A lysine on an exposed strand is the landmark of this site on FlbD, a flagellar protein from Bacillota. In the starting antibody Fv, it sat between acidic side chains from the heavy and light chains. Every structure and outcome here was computed, and none was checked by experiment.

Target sequence (possibly a single domain): MIYVTRLNGKVFALNCDLIETMEETPDTVITLTGGNKFVVSESIKVLIERIIEFRRNCQQFPMIEE

Starting Fv: VH: EVQLVESGGGLVQPGGSLRLSCAASGFSVYNYFMHWVRQAPGKGLEWVAEFLSYLDVAYYADSVKGRFTISADTSKNTAYLQMNSLRAEDTAVYYCARDEDNYVGGVIYMSMGYWGQGTLVTVSS VL: DIQMTQSPSSLSASVGDRVTITCRASQSVDNELAWYQQKPGKAPKLLIYSASNLQSGVPSRFSGSRSGTDFTLTISSLQPEDFATYYCQQSYSTQDTFGQGTKVEIK

In silico complex, binder last:
Amino acid sequence: MIYVTRLNGKVFALNCDLIETMEETPDTVITLTGGNKFVVSESIKVLIERIIEFRRNCQQFPMIEE
Amino acid sequence: EVQLVESGGGLVQPGGSLRLSCAASGFSVYNYFMHWVRQAPGKGLEWVAEFLSYLDVAYYADSVKGRFTISADTSKNTAYLQMNSLRAEDTAVYYCARDEDNYVGGVIYMSMGYWGQGTLVTVSS
Amino acid sequence: DIQMTQSPSSLSASVGDRVTITCRASQSVDNELAWYQQKPGKAPKLLIYSASNLQSGVPSRFSGSRSGTDFTLTISSLQPEDFATYYCQQSYSTQDTFGQGTKVEIK
């Protein structure tokens, strides 16, 4: 799970294990395996850093949840 | 078990300041948006602010921008609402809330599944 | 900012009635819409997330739907414990706007 930012400035969370592609044009377009697309303000470099950090930790969502 | 406990409410004069606390347990405040929602007596819910410590991102309702500051102390696992330049219309019960972990289509949809019991703030001469 | 217009402001209904509450967004909020129930003196309770998904522990008589910017909460058979005020909330924008609420009274 990583946090990303819509172009309107709203932060939301997505499942980075479902990311199929990322492309900067010049904002980053994230395509998920299911075909859904999201335009985010973070660079691919920043997103990769967040993905690496998340996979190293592997403890956020969904923990012993509901 | 997720629990949220608000404190710091009370009576304050117009123009005064007050800091509300939301002590959290069962999760780390670092990883979740923490929200403040208020309800004036006999009125509806009004979203006030939200904060994500992980990105250091805060959003505010227009009615409180410049007067209120949301923050968190991760070491105490506590969120705060610093309220300055208080007005009579700020009189309300203030709730602390956290989003649920609800996935749909690879996205967590932000919806407030956990609430405290609220703390009353009265701004009166 | 996105305005959420709830209707009706209040209603009275009998046990067993089908109750419908609507919420209209002033612009698209995708599926970033939740429904809450609040009883007097209590904190709100999440009922529906992502427009139509039932929160865990919420009775199946509650349902949500979307048509464009119009969102509907339905209680298929009203129960005495459903006396409450209901709120919609969008979370698409940087300001998580609530509707003004709908008070449901049991006859």
């Amino acid at each position: 799970m990583i946090y990303v930012t819509r172009l309107n400035g709203k932060v939301f969370a997505l499942n980075c294990d479902l990311i199929e592609t990322m492309e900067e044009t010049p904002d980053t377009v994230i395509t998920l395996t299911g075909g859904n697309k999201f335009v985010v303000s973070e660079s691919i470099k920043v997103l990769i850093e967040r993905i690496i950090e998340f996979r190293r930790n592997c403890q956020q969502f969904p923990m012993i949840e509901e | 078990e997720v629990q949220l406990v608000e404190s710091g409410g009370g009576l304050v004069q117009p123009g005064g300041s007050l800091r509300l606390s939301c002590a959290a347990s069962g999760f780390s405040v670092y990883n979740y948006f923490m929200h403040w929602v208020r309800q004036a007596p006999g009125k509806g819910l009004e979203w006030v602010a939200e904060f994500l410590s992980y990105l250091d991102v805060a959003y505010y309702a227009d009615s409180v921008k410049g007067r209120f500051t949301i923050s968190a102390d991760t070491s105490k696992n506590t969120a705060y609402l610093q309220m300055n330049s208080l007005r009579a219309e700020d009189t309300a019960v203030y709730y602390c809330a956290r989003d649920e972990d609800n996935y749909v289509g690879g996205v967590i949809y932000m919806s407030m599944g956990y609430w405290g019991q609220g703390t009353l703030v009265t701004v009166s001469s | 900012d996105i305005q959420m217009t709830q209707s009706p402001s209040s209603l009275s209904a009998s046990v067993g009635d089908r109750v419908t509450i609507t919420c209209r967004a002033s612009q698209s909020v995708d599926n970033e819409l939740a429904w809450y129930q609040q009883k007097p003196g209590k904190a709100p309770k999440l009922l529906i997330y992502s427009a139509s998904n039932l929160q865990s522990g919420v009775p199946s008589r509650f349902s949500g739907s979307r048509s464009g910017t119009d969102f509907t909460l339905t209680i298929s058979s009203l129960q005495p414990e459903d006396f409450a005020t209901y709120y919609c909330q969008q979370s698409y924008s940087t300001q998580d706007t609530f509707g003004q609420g709908t008070k449901v009274e049991i006859k």

Numbering runs sequentially along each chain rather than following an antibody scheme. The lysine is target K10, and its salt-bridge partners were heavy E50 and light D96. Each variant was compared with the reference, meaning the best design up to that point.

## Light S91E

For predicted binding to the target, light S91E was inconsequential. The CDR-L3 serine only grazed target R6 and K10, and glutamate only grazed K10. An acid near these basic residues looked plausible, but no salt bridge formed, and the starting design remained the reference.

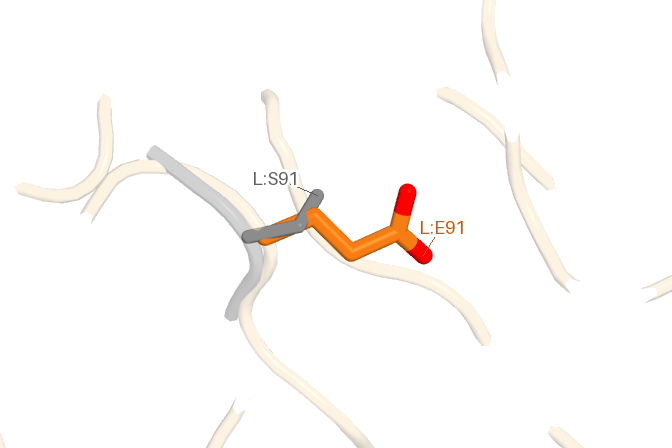
Light S91E, with the old side chain gray and the new one orange; target residues, blue in these close-ups, are too distant to appear here. Throughout, dashed lines are the polar contacts of just the one model drawn; the discussion ignores those that don't recur across predictions.

## Light T94S

The light T94S variant was predicted to be less able to bind. Threonine in CDR-L3 rested against target G9 and K10, whereas serine hardly reached K10, and heavy Y59 lost its packing against that lysine too. The missing methyl group probably helped fill the space there, so threonine stayed.

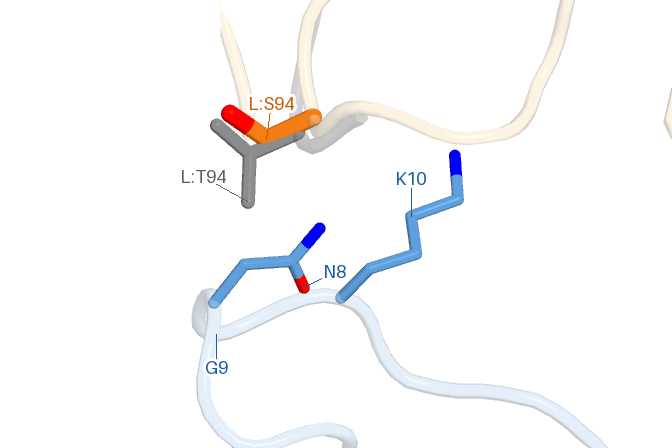
Light T94S beside target N8, G9 and K10.

## Heavy Y59R, light S93N and light T94I

Together, heavy Y59R, light S93N and light T94I made no real difference to modelled engagement. In CDR-H2, arginine kept the tyrosine's hydrogen bond to the target G9 backbone, but lost the one to V11 and the packing against G9 and K10. Light N93 preserved a backbone hydrogen bond to K10, and light I94 covered G9 and K10 as threonine had, consistent with branched bulk suiting that spot. The set was not kept.

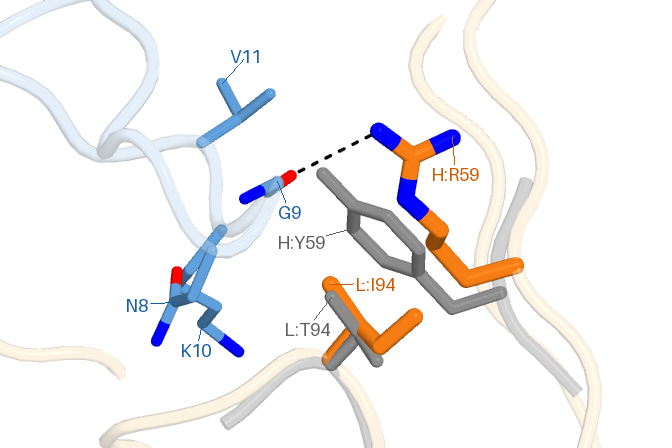
Light T94I and heavy Y59R around target N8, G9, K10 and V11.

## Heavy Y54N

Heavy Y54N had little effect on predicted binding. The CDR-H2 tyrosine lay against target Y3 and E53 and hydrogen-bonded to E53, while asparagine merely brushed Y3. Heavy L55 moved from target V11 and R50 onto Y3, and heavy Y103 gained a hydrogen bond to target N15. That rearrangement may have offset the losses, and the reference stood.

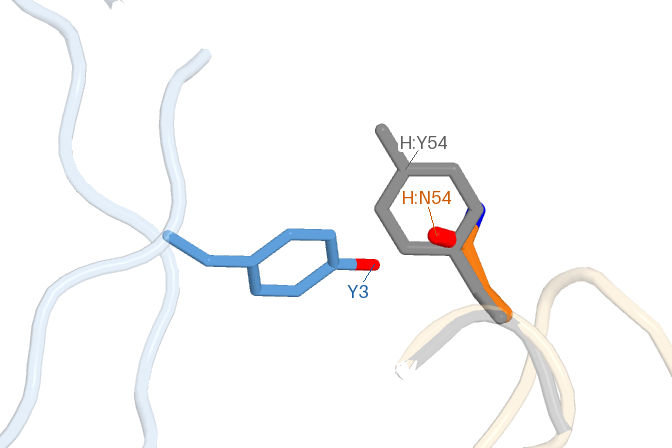
Heavy Y54N near target Y3, with the old binder overlaid on the new pose.

## Heavy E100F

Heavy E100F was predicted to leave the Fv better able to bind. Neither side chain at this CDR-H3 position held a steady target contact in this comparison, and heavy Y103 lost its contact with target M1, so the contacts do not explain the gain. Removing a negative charge near the target's acidic tail is one possibility. This variant became the reference.

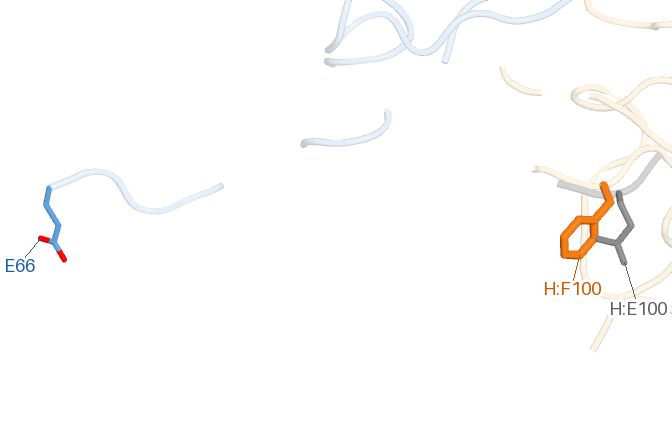
Heavy E100F near target E66.

## Light E32W

The computed outcome of light E32W was no change. The CDR-L1 glutamate gave up a salt bridge with target R6, and tryptophan settled against target F12 instead. An exposed ion pair and an aromatic contact seemed to be worth about the same here, and the change was not adopted.

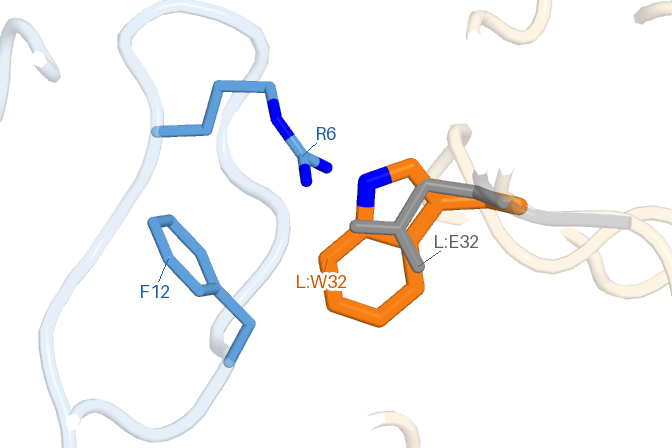
Light E32W with target R6 and F12.

## Light Y92A

For predicted binding, light Y92A was harmful. The CDR-L3 tyrosine lay along target R6 and made backbone hydrogen bonds to R6 and N8; alanine retained only the bond to N8. A methyl group was presumably too short to cover the arginine, so tyrosine stayed.

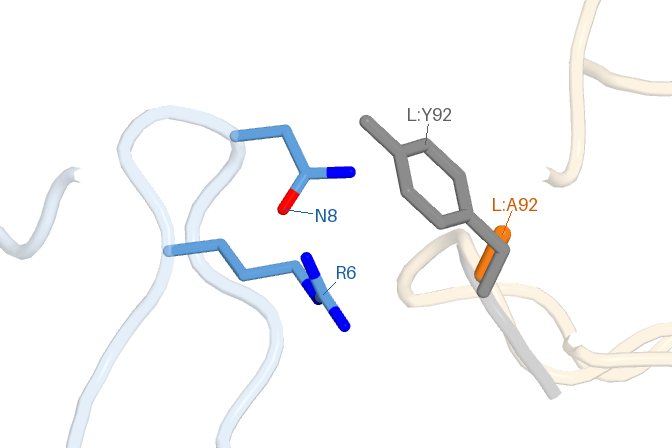
Light Y92A beside target R6 and N8.

## Heavy N31R, F33W and E50S

The variant with heavy N31R, F33W and E50S was expected to bind less well. In CDR-H1, R31 lost the backbone hydrogen bond to target Y3, and W33 only skimmed V11 where phenylalanine had covered both Y3 and V11. In CDR-H2, serine could not replace the salt bridge to target K10. Heavy L55 and V57 also came off V11. Any of the changes could have been responsible, and all were dropped.

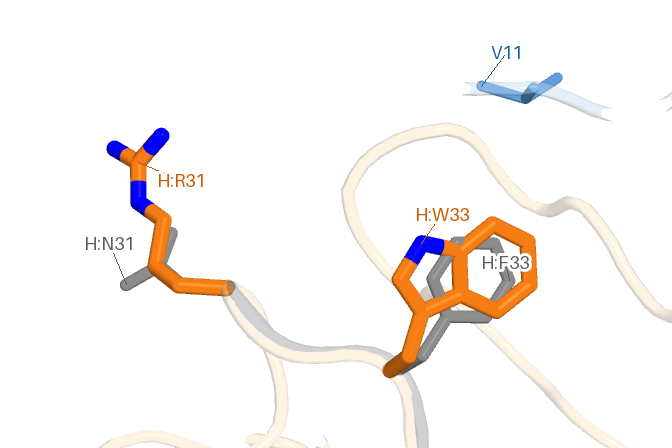
Heavy N31R and F33W near target V11, with the old binder overlaid on the new pose.

## Light D30E

Light D30E left modelled engagement where it was. Neither acid at this CDR-L1 position made a lasting target contact, so the extra methylene apparently reached nothing useful. Aspartate was retained.

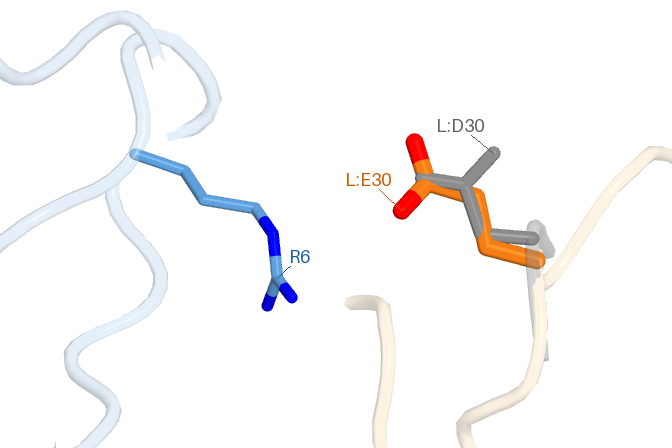
Light D30E near target R6.

## Heavy G105A

Heavy G105A was neutral for predicted binding. Glycine and alanine in CDR-H3 both sat at the fringe of target L32 and N36, although light S93 lost its backbone hydrogen bond to target K10. The loop seemed to have room for a methyl group but no use for it, and glycine stayed.

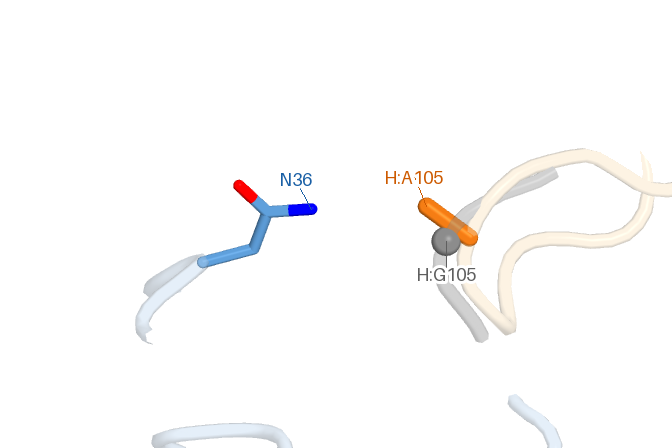
Heavy G105A near target N36.

## Heavy N102H, heavy Y103D and light E32W

Combining heavy N102H, heavy Y103D and light E32W was predicted to make the Fv a better binder. Heavy position 102 had no steady contact either way. Heavy D103 hydrogen-bonded to target N15, which tyrosine had simply leaned against. Light W32 again traded the target R6 salt bridge for F12, and heavy M110 joined it there.

A polar partner for N15 and a hydrophobic cluster around F12 could both have helped. Since light E32W alone had been neutral, the gain probably needed something from CDR-H3. All these changes entered the reference.

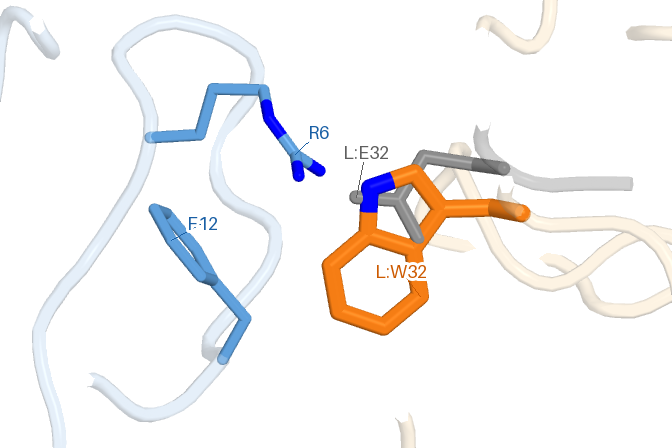
Light E32W, as part of the combined variant, with target R6 and F12.

## Light Y92R

Light Y92R produced no appreciable change in computed engagement. Arginine still lay against target R6, despite bringing like charges together and losing the backbone hydrogen bonds to R6 and N8. Set beside the alanine result, this suggested that a side chain long enough to cover R6 mattered more than aromaticity. Tyrosine remained in the reference.

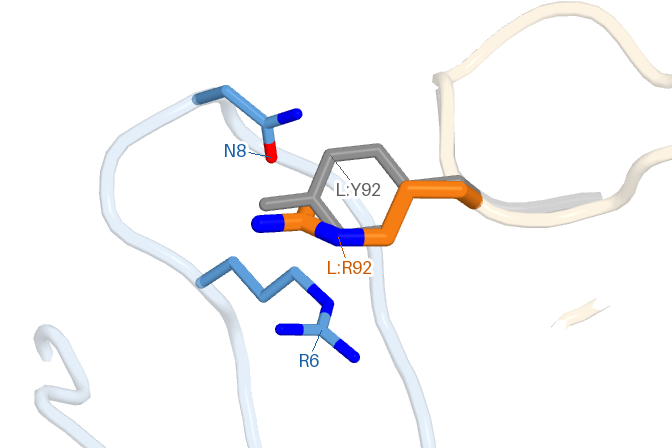
Light Y92R beside target R6 and N8.

## Heavy H102N

Reverting with heavy H102N was inconsequential for predicted binding. Neither residue touched the target consistently, though heavy M110 slipped off target F12. Histidine was kept, but it seemed unnecessary for the earlier gain. That left heavy Y103D, perhaps together with light W32, as the likelier source.

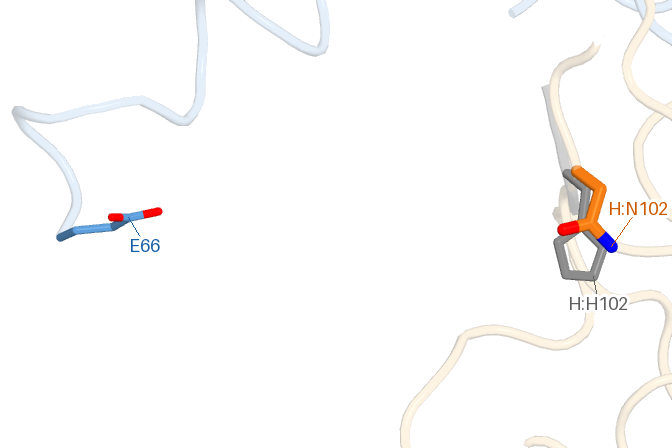
Heavy H102N near target E66.

## Heavy Y54R, G106A and V107A

The variant with heavy Y54R, G106A and V107A was predicted to be far less able to bind. Heavy R54 formed a salt bridge with target E53 but gave up the packing against Y3. In CDR-H3, A106 lost the main-chain hydrogen bond with target N15, and A107 lost valine's contact with F38, only glancing off A13, L14 and L32.

Because heavy Y54N had been tolerated, I suspect the CDR-H3 changes: glycine permits backbone angles that alanine disfavors, and valine fills more space. None was tested alone, however, and the set was discarded.

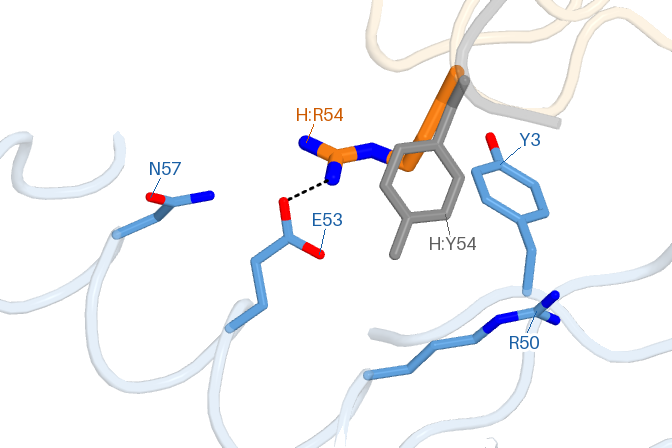
Heavy Y54R with target Y3, R50, E53 and N57.

## Heavy F100R

With heavy F100R, modelled engagement stayed about level. In the current reference, phenylalanine rested against target E66; arginine scarcely reached it and formed no salt bridge. Such different residues performing alike fitted the idea that removing glutamate had been the useful part of heavy E100F. Phenylalanine stayed.

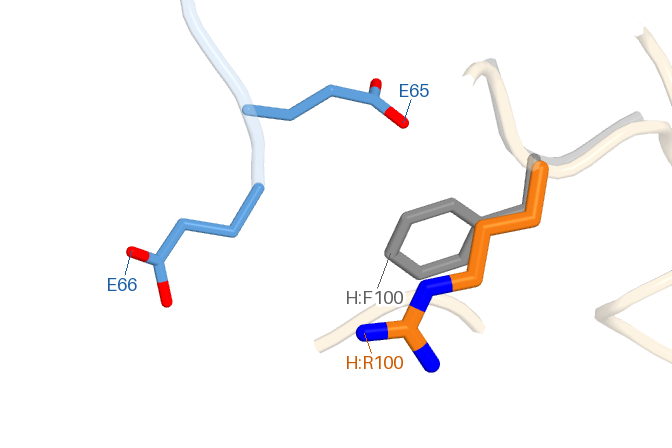
Heavy F100R near target E65 and E66.

## Heavy L52D

Heavy L52D was detrimental to predicted binding. The CDR-H2 leucine sat against the target Y3 ring, which aspartate hardly contacted. Heavy N31 and Y54 lost their hydrogen bonds to target Y3 and E53, respectively, and heavy F33 came off V11. A charge in this nonpolar patch probably unsettled its neighbors, even though heavy L55 moved onto Y3. Leucine was retained.

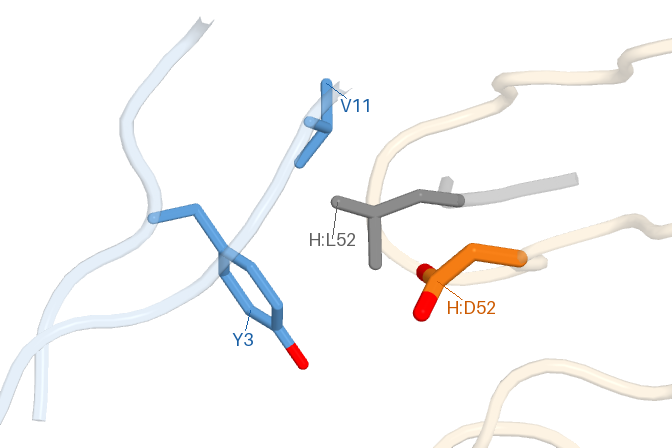
Heavy L52D beside target Y3 and V11.

## Heavy D101Y

The heavy D101Y variant was expected to bind better. The CDR-H3 aspartate had sat close to target E65, an unfavorable pairing of like charges. Tyrosine nestled against target M1, Y3 and P62, hydrogen-bonded to Y3, and made a main-chain hydrogen bond with E65.

Heavy N31 and Y32 also reached target P62, and Y32 bonded to the M63 backbone, while heavy I108 lost contact with M1. The change probably both relieved repulsion and gave the target's tail a surface to settle against. It was carried forward.

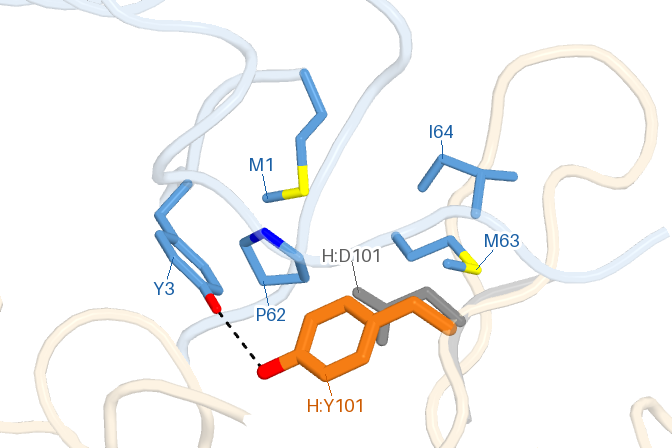
Heavy D101Y among target M1, Y3, P62, M63 and I64.

## What the predictions favor

The best design carried heavy E100F, D101Y, N102H and Y103D with light E32W. It was predicted to bind far better than the start, with a confidently modelled interface.

Final Fv: VH: EVQLVESGGGLVQPGGSLRLSCAASGFSVYNYFMHWVRQAPGKGLEWVAEFLSYLDVAYYADSVKGRFTISADTSKNTAYLQMNSLRAEDTAVYYCARDFYHDVGGVIYMSMGYWGQGTLVTVSS VL: DIQMTQSPSSLSASVGDRVTITCRASQSVDNWLAWYQQKPGKAPKLLIYSASNLQSGVPSRFSGSRSGTDFTLTISSLQPEDFATYYCQQSYSTQDTFGQGTKVEIK

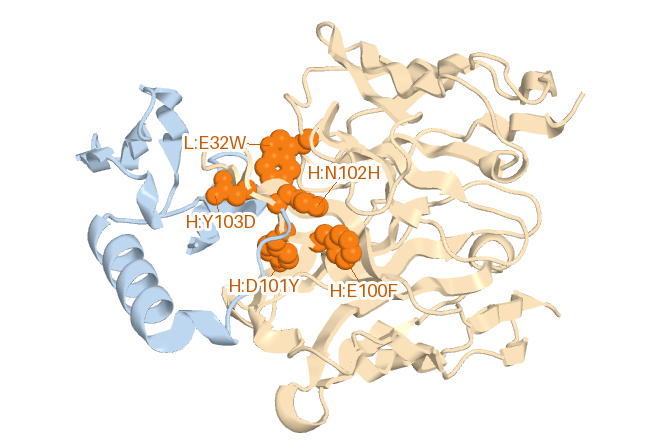
The final complex, with the target pale blue, the binder pale orange and the side chains that differ from the start as orange spheres.

The predictions favor nonpolar cover for target Y3 and V11, supplied by heavy F33, L52, L55 and V57, and an aromatic at heavy 101 that links Y3 to the tail around P62. Target K10 stayed paired with heavy E50 and light D96, with a branched side chain at light 94 alongside. Target R6 suited a long side chain at light 92, while its salt bridge was replaceable.

In CDR-H3, the best model kept heavy G106 and I108 bonded to the backbone of target N15 and A13, and heavy V107 against F38. It also offered N15 a polar partner in heavy D103 and covered target F12 with light W32 and heavy M110, although these features were not shown to help individually.

The models argue against acids at heavy 100 and 101 near the target's acidic tail, aspartate at heavy 52, and trimming light 92 or 94. The combined changes at heavy 31, 33 and 50, and especially those at heavy 54, 106 and 107, are also best avoided.